Scientist: The target is the response regulator receiver protein from Pedosphaera parvula.

Target sequence: MGQQIKVMIMDNCDDDRFLLQRSLRTHPDLKVIGEMDQGDTVLDYLAGKGPFADRARHPIPDVLLVDAVMPQKGAVEILRWLQDHPMPQLTVFVLSGSVFHEECQQLVDMGAKACYEKTGDLDLLNAIVDEIDTFSHTGRFDRSKAPKSFIQGRDARF

Starting minibinder: PTEEERLQRKARYYLRRLRRVLRLYIEAGLSDERFIQRRMERLEEMLRKVKNPAVRAELRRRLEEIKREFEERRRRQ

In silico complex, binder last:
Amino acid sequence: MGQQIKVMIMDNCDDDRFLLQRSLRTHPDLKVIGEMDQGDTVLDYLAGKGPFADRARHPIPDVLLVDAVMPQKGAVEILRWLQDHPMPQLTVFVLSGSVFHEECQQLVDMGAKACYEKTGDLDLLNAIVDEIDTFSHTGRFDRSKAPKSFIQGRDARF
Amino acid sequence: PTEEERLQRKARYYLRRLRRVLRLYIEAGLSDERFIQRRMERLEEMLRKVKNPAVRAELRRRLEEIKREFEERRRRQ
């Protein structure tokens, strides 16, 4: 059952998207189906507005990778929207270079599965992507590999 | 956290990211020096806003290290 996990990236920084895409490409089960640089576009996509209503062409992602801080709408706004519009197949992971631990805990409390600090270290980024891949297939975190400076939510419950 | 603490954390992240992007860019054989230089200039501008003088000096030293690394790696290409 090596099914592809559909990944959507929301980050308005070209460099961060470039680094993340490079890491995701080393994981063939994780397929990036879209990159968004504005939170409103992500919300329109998730809501199926306009052209995104055609779900055969615009499938709902399994994983949303979100920068915590965006000029307009970031992780908080997306998680708030999901509280009102539950999408149980969608898992949200937050990555940010400027968030503090307390803010990460708040995002996890709001429904993010994990919140990671972007450190600029490729080995740590690859470890984050490995963890996302593992969680997407098993519903569990490998706590022994957790990068420093990030907060994980609970394992999946069924 | 204060605005100054957030700015310092962001600047440290941008420095680490710049070093990584630069290394990948050179490894891929890319030669658009203006791409890297524009990011260095933006980072210089951000560092001017850091109020703590010791922190600002430390972060400028790190940026200068990245600039030297860029010049050295480029010449080896």

Colleague: Every structure and binding outcome here is computed, not measured.

Scientist: Does Y13E/V21R in the binder help or hurt binding?

Colleague: It is predicted to hurt. In the starting design, our template, Y13 on helix 1 hydrogen-bonds to target D16 and rests against G97, K118 and T119. Binder V21 meets target D15 and L19. The variant has no reliable pose, but a glutamate beside D16 could be repelled, and arginine may fit poorly in valine's place.

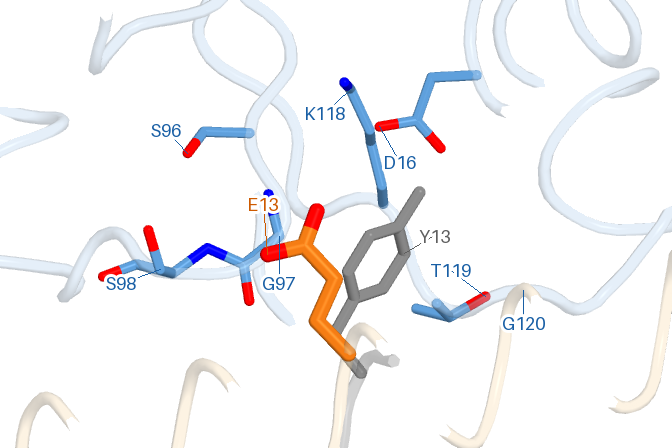
Y13E overlaid on the template's pose, with the old side chain gray, the new one orange and target residues, including D16, K118 and T119, blue. Only one of the repeated predictions is pictured each time, with dashes for its possible hydrogen bonds; the description keeps to bonds found in a majority of the models.

Scientist: Is it true that Y13H/V21W binds more poorly than the template?

Colleague: Yes, according to the prediction, and again its placement is uncertain. Histidine keeps a ring but may not reach target D16 as tyrosine does, while tryptophan could crowd target D15 and L19. Either mutation might be responsible.

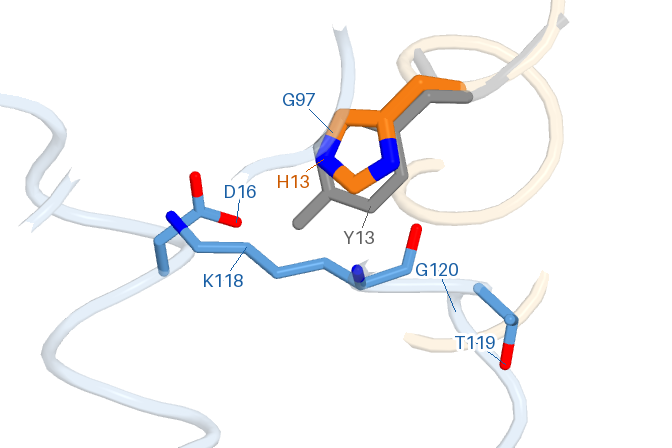
Y13H overlaid on the template's pose, near target D16, G97 and T119.

Scientist: How would R9K/R16Q change the interaction?

Colleague: Predicted binding is about the same, so the template stays. Binder K9 keeps arginine's salt bridge to target E117 and its contacts with S98 and F100, adding V99. Binder Q16 lies against target T119 and G120 but loses the hydrogen bond to T119's backbone, while binder R6 gains one to target S98's backbone. Gains and losses may cancel.

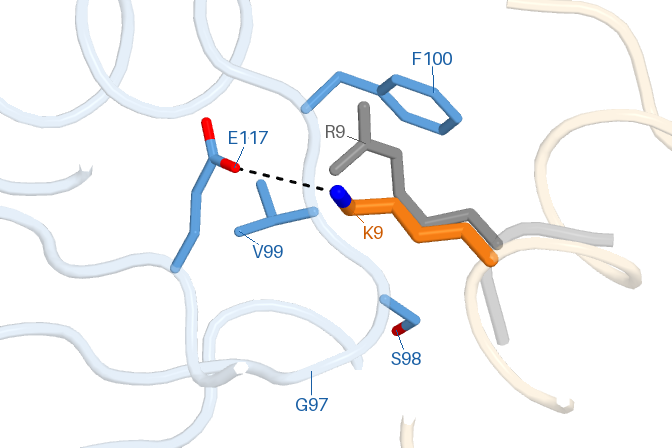
R9K beside target S98, V99, F100 and E117.

Scientist: Does R62E/R73L reduce affinity?

Colleague: No, computed affinity seems steady, and neither mutation is kept. Both positions are on helix 3, without lasting target contact before or after, which probably explains why the charge changes matter little.

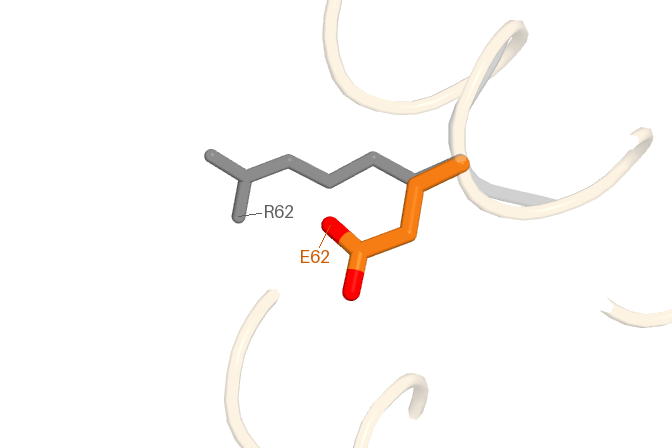
R62E, with no target residue close enough to draw.

Scientist: Would R6Y/R17D hurt or help?

Colleague: It hurts predicted binding. These helix 1 arginines both form salt bridges, R6 with target E103 and R17 with target D16. The variant removes both positive charges and puts an aspartate near target D15 and D16. Repulsion is plausible, though there is no dependable pose to inspect.

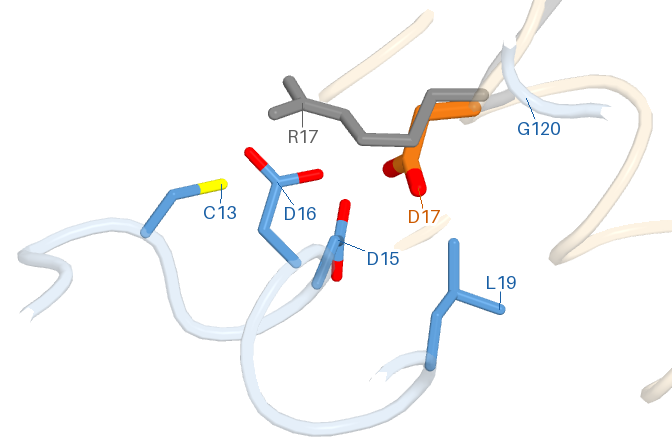
R17D overlaid on the template's pose, near target C13, D15 and D16.

Scientist: In your opinion, does L24D/F35K bind more poorly than the template?

Colleague: No, modelled binding is comparable, and we keep the template. The pose changes, however. Binder L24 lies against target F18 and R22, whereas D24 hydrogen-bonds to target N12 and touches P71. On helix 2, F35 only grazes target D15, and K35 has no stable contact. This says little about whether aspartate suits leucine's original site.

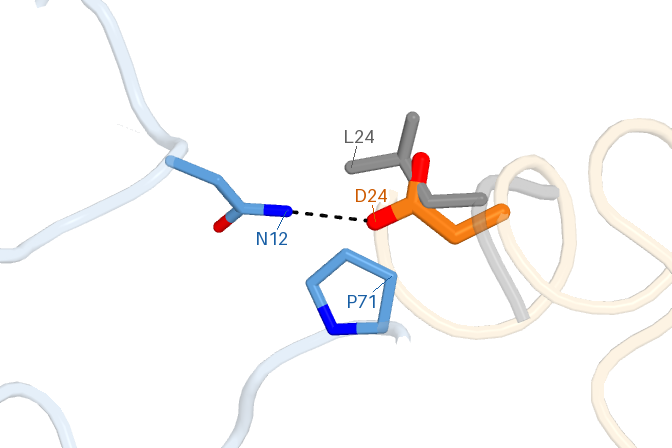
L24D near target N12 and P71, with the old binder overlaid on the new pose.

Scientist: What would R9K/R20L do to the interaction?

Colleague: It is predicted to strengthen it greatly, and this variant becomes the template. Binder K9 again adds target V99, and binder R6 again bonds to target S98's backbone. On helix 1, L20 touches target L19 and L122 as arginine did, but without bringing a charge to two hydrophobic side chains. That match may explain the gain, although neither mutation has been tried alone.

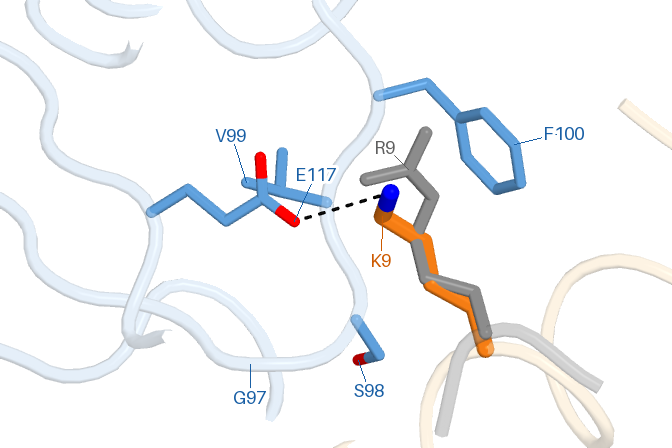
R9K with target G97, S98, V99, F100 and E117.

Scientist: Does L24I/R76A lower affinity relative to this template?

Colleague: No, predicted affinity holds, and the template is unchanged. Binder I24 retains leucine's contact with target R22 and adds F18, so a similar hydrophobic side chain seems acceptable. Position 76 on helix 3 makes no persistent contact either way.

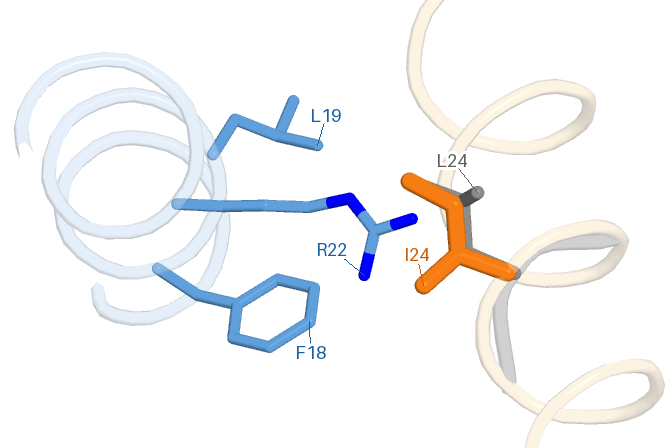
L24I beside target F18, L19 and R22.

Scientist: Tell me whether Y13W/R16K helps or hurts.

Colleague: It hurts badly in the prediction. Binder W13 keeps most of tyrosine's packing but loses target G120 and the hydrogen bond to D16. Binder K16 loses arginine's bond to target T119's backbone and merely brushes G120. A large ring may be no substitute for tyrosine's hydroxyl, but the two mutations' effects cannot be separated.

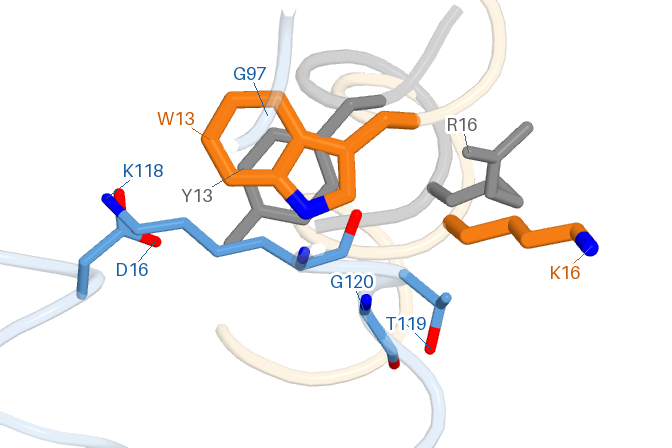
Y13W/R16K near target D16, K118, T119 and G120.

Scientist: Would you say R6M/L24A is a poorer binder than the template?

Colleague: Yes, it is expected to be much poorer. Binder M6 still touches target F100, but cannot reproduce arginine's salt bridge to E103 or hydrogen bond to S98. Nearby, binder K9 loses target S98 and V99, and binder K10 loses S98. Binder A24 still reaches target R22 and adds F18. The lost contacts cluster around position 6, although the smaller alanine could also contribute.

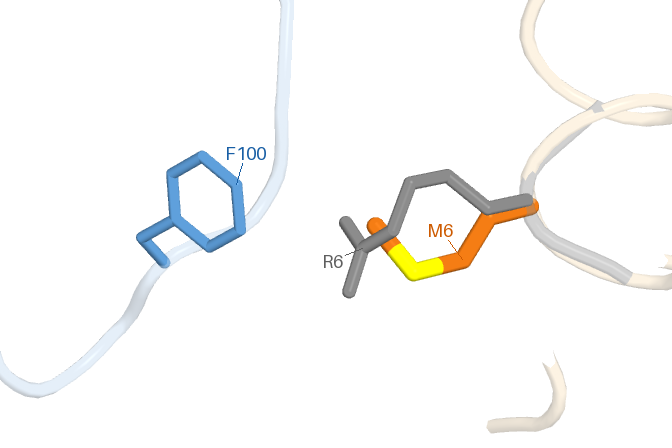
R6M beside target F100, with the old binder overlaid on the new pose.

Scientist: How would R16Q/L24D affect the interaction?

Colleague: It would weaken it sharply, by the prediction. Binder Q16 trades its hold on target T119 for contact with G120, and binder L20 loses target L19 while gaining G120. Binder D24 forms a salt bridge with target R22, apparently too little compensation. Each mutation appeared in a neutral pair on the starting design, so their cost may depend on context, perhaps on how L20 is seated.

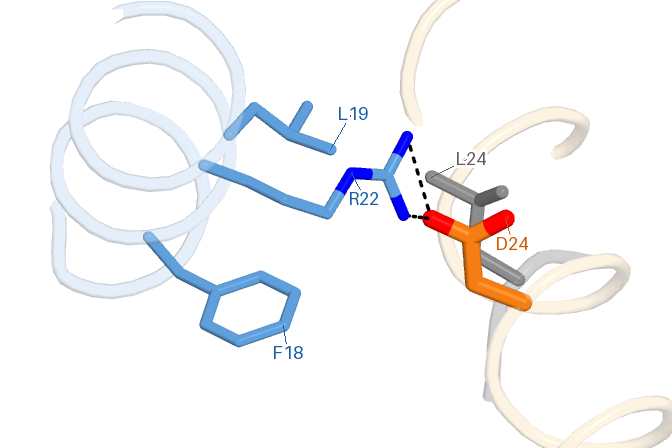
L24D beside target F18, L19 and R22.

Scientist: Does Y13L/V21A reduce affinity?

Colleague: Yes, computed affinity seems to fall steeply, and no trustworthy pose emerges. Leucine lacks the ring and hydroxyl that binder Y13 presents to target D16 and its surroundings, while alanine offers target L19 less surface than valine. Both are plausible costs.

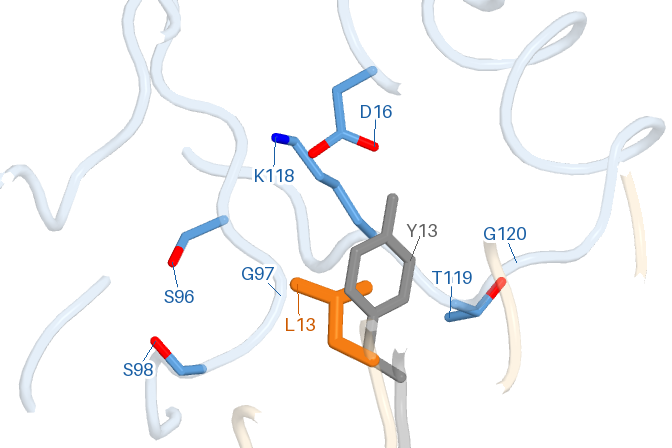
Y13L overlaid on the template's pose, near target D16, G97 and K118.

Scientist: Does Y14A/L59F help or hurt?

Colleague: It helps predicted binding, and both mutations join the template. Neither position 14 on helix 1 nor 59 on helix 3 holds a target contact, before or after. Elsewhere, binder R39 and R42 gain salt bridges to target D14, binder R17 exchanges target D15 and L19 for C13, and binder R16 loses its bond to target T119. The helices may settle differently, but the contacts don't reveal how either mutation acts.

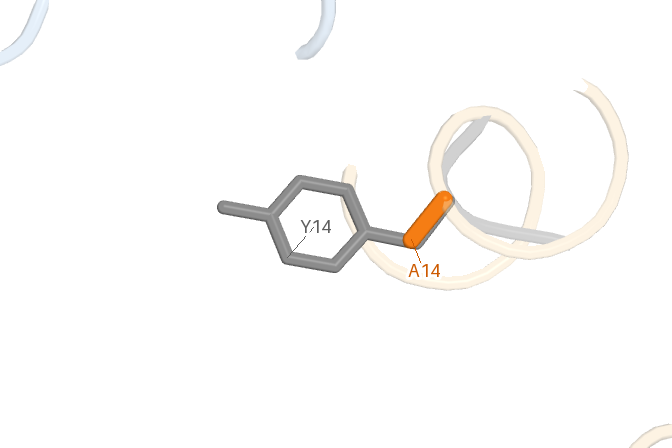
Y14A, with no target residue near enough to show.

Scientist: Is it fair to expect poorer binding from R23M/A28Q than from this template?

Colleague: No, predicted binding is comparable, so neither is adopted. Both sit on helix 1 at the interface's edge. Binder M23 gives up arginine's faint contact with target L122, and binder Q28 just skims target F18. Binder R17 also regains target D15.

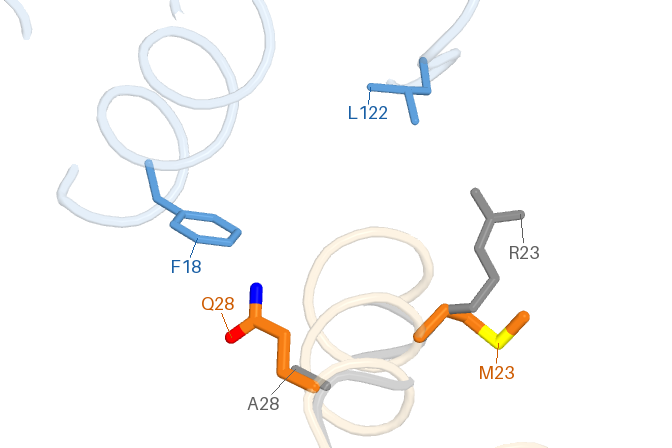
R23M/A28Q with target F18 and L122.

Scientist: How would R23M/L24I change the interaction?

Colleague: It likely wouldn't, judging by the prediction, and the template stands. Binder M23 again loses touch with target L122, binder I24 adds target F18 alongside R22, and binder R17 picks up target D15. Extra contact need not mean a better design.

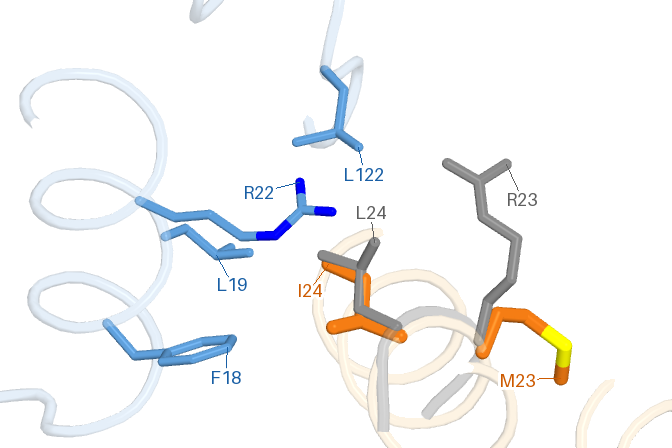
R23M/L24I near target F18, L19, R22 and L122.

Scientist: Does K9Q/V21K lower affinity?

Colleague: Yes, modelled affinity drops greatly. Binder Q9 replaces the salt bridge to target E117 with a hydrogen bond and loses S98, V99 and F100. Binder K21 pairs with target D15 and touches F18, but leaves L19. The bridges from binder R39 and R42 to target D14 also disappear. One new charge pair seems unable to offset those losses.

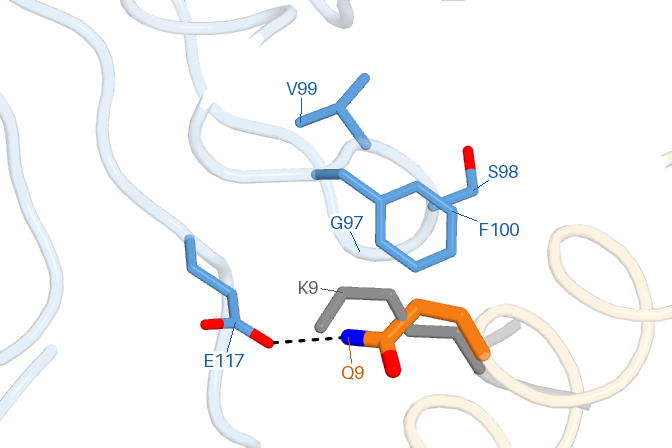
K9Q beside target S98, V99, F100 and E117.

Scientist: Which design is best overall?

Colleague: The one carrying R9K/Y14A/R20L/L59F. It is predicted to bind far better than the start, with a confidently modelled interface.

Final sequence: PTEEERLQKKARYALRRLRLVLRLYIEAGLSDERFIQRRMERLEEMLRKVKNPAVRAEFRRRLEEIKREFEERRRRQ

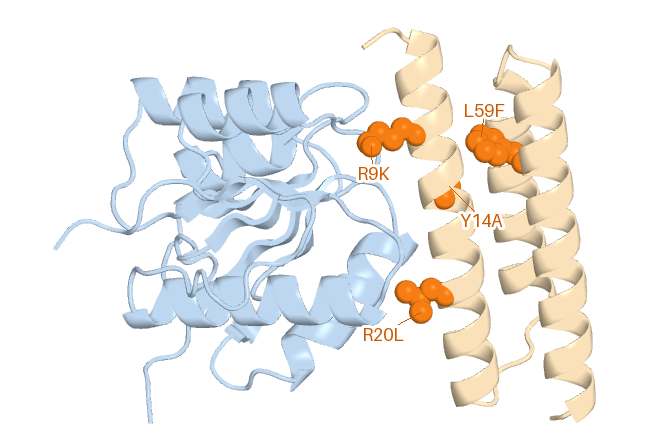
The final complex, with the target pale blue, the binder pale orange and the side chains of R9K/Y14A/R20L/L59F as orange spheres.

Scientist: What does this target want from a binder?

Colleague: The predictions favor positive side chains facing its acidic residues. On helix 1, binder R6 pairs with target E103, binder K9 with target E117, and binder R17 with target D16. On helix 2, binder R39 pairs with target D14 and D15, and binder R42 with D14. Binder P1, R6, K9 and K10 also cover the target's S98 to F100 loop.

They favor tyrosine at binder position 13, bonding to target D16 while lying against G97 and K118 to G120. Further along, they favor aliphatic side chains: leucine at 20 against target L19 and L122, valine at 21 against target D15 and L19, and leucine or isoleucine at 24 against target R22. The binder's A14/F59 pair is favored too, apparently indirectly.

They argue against replacing binder Y13 or V21, removing the positive charge at 6, 9 or 17, or trading hydrophobic packing at 21 or 24 for a salt bridge. Because the mutations all come in pairs, each single-position preference remains an inference.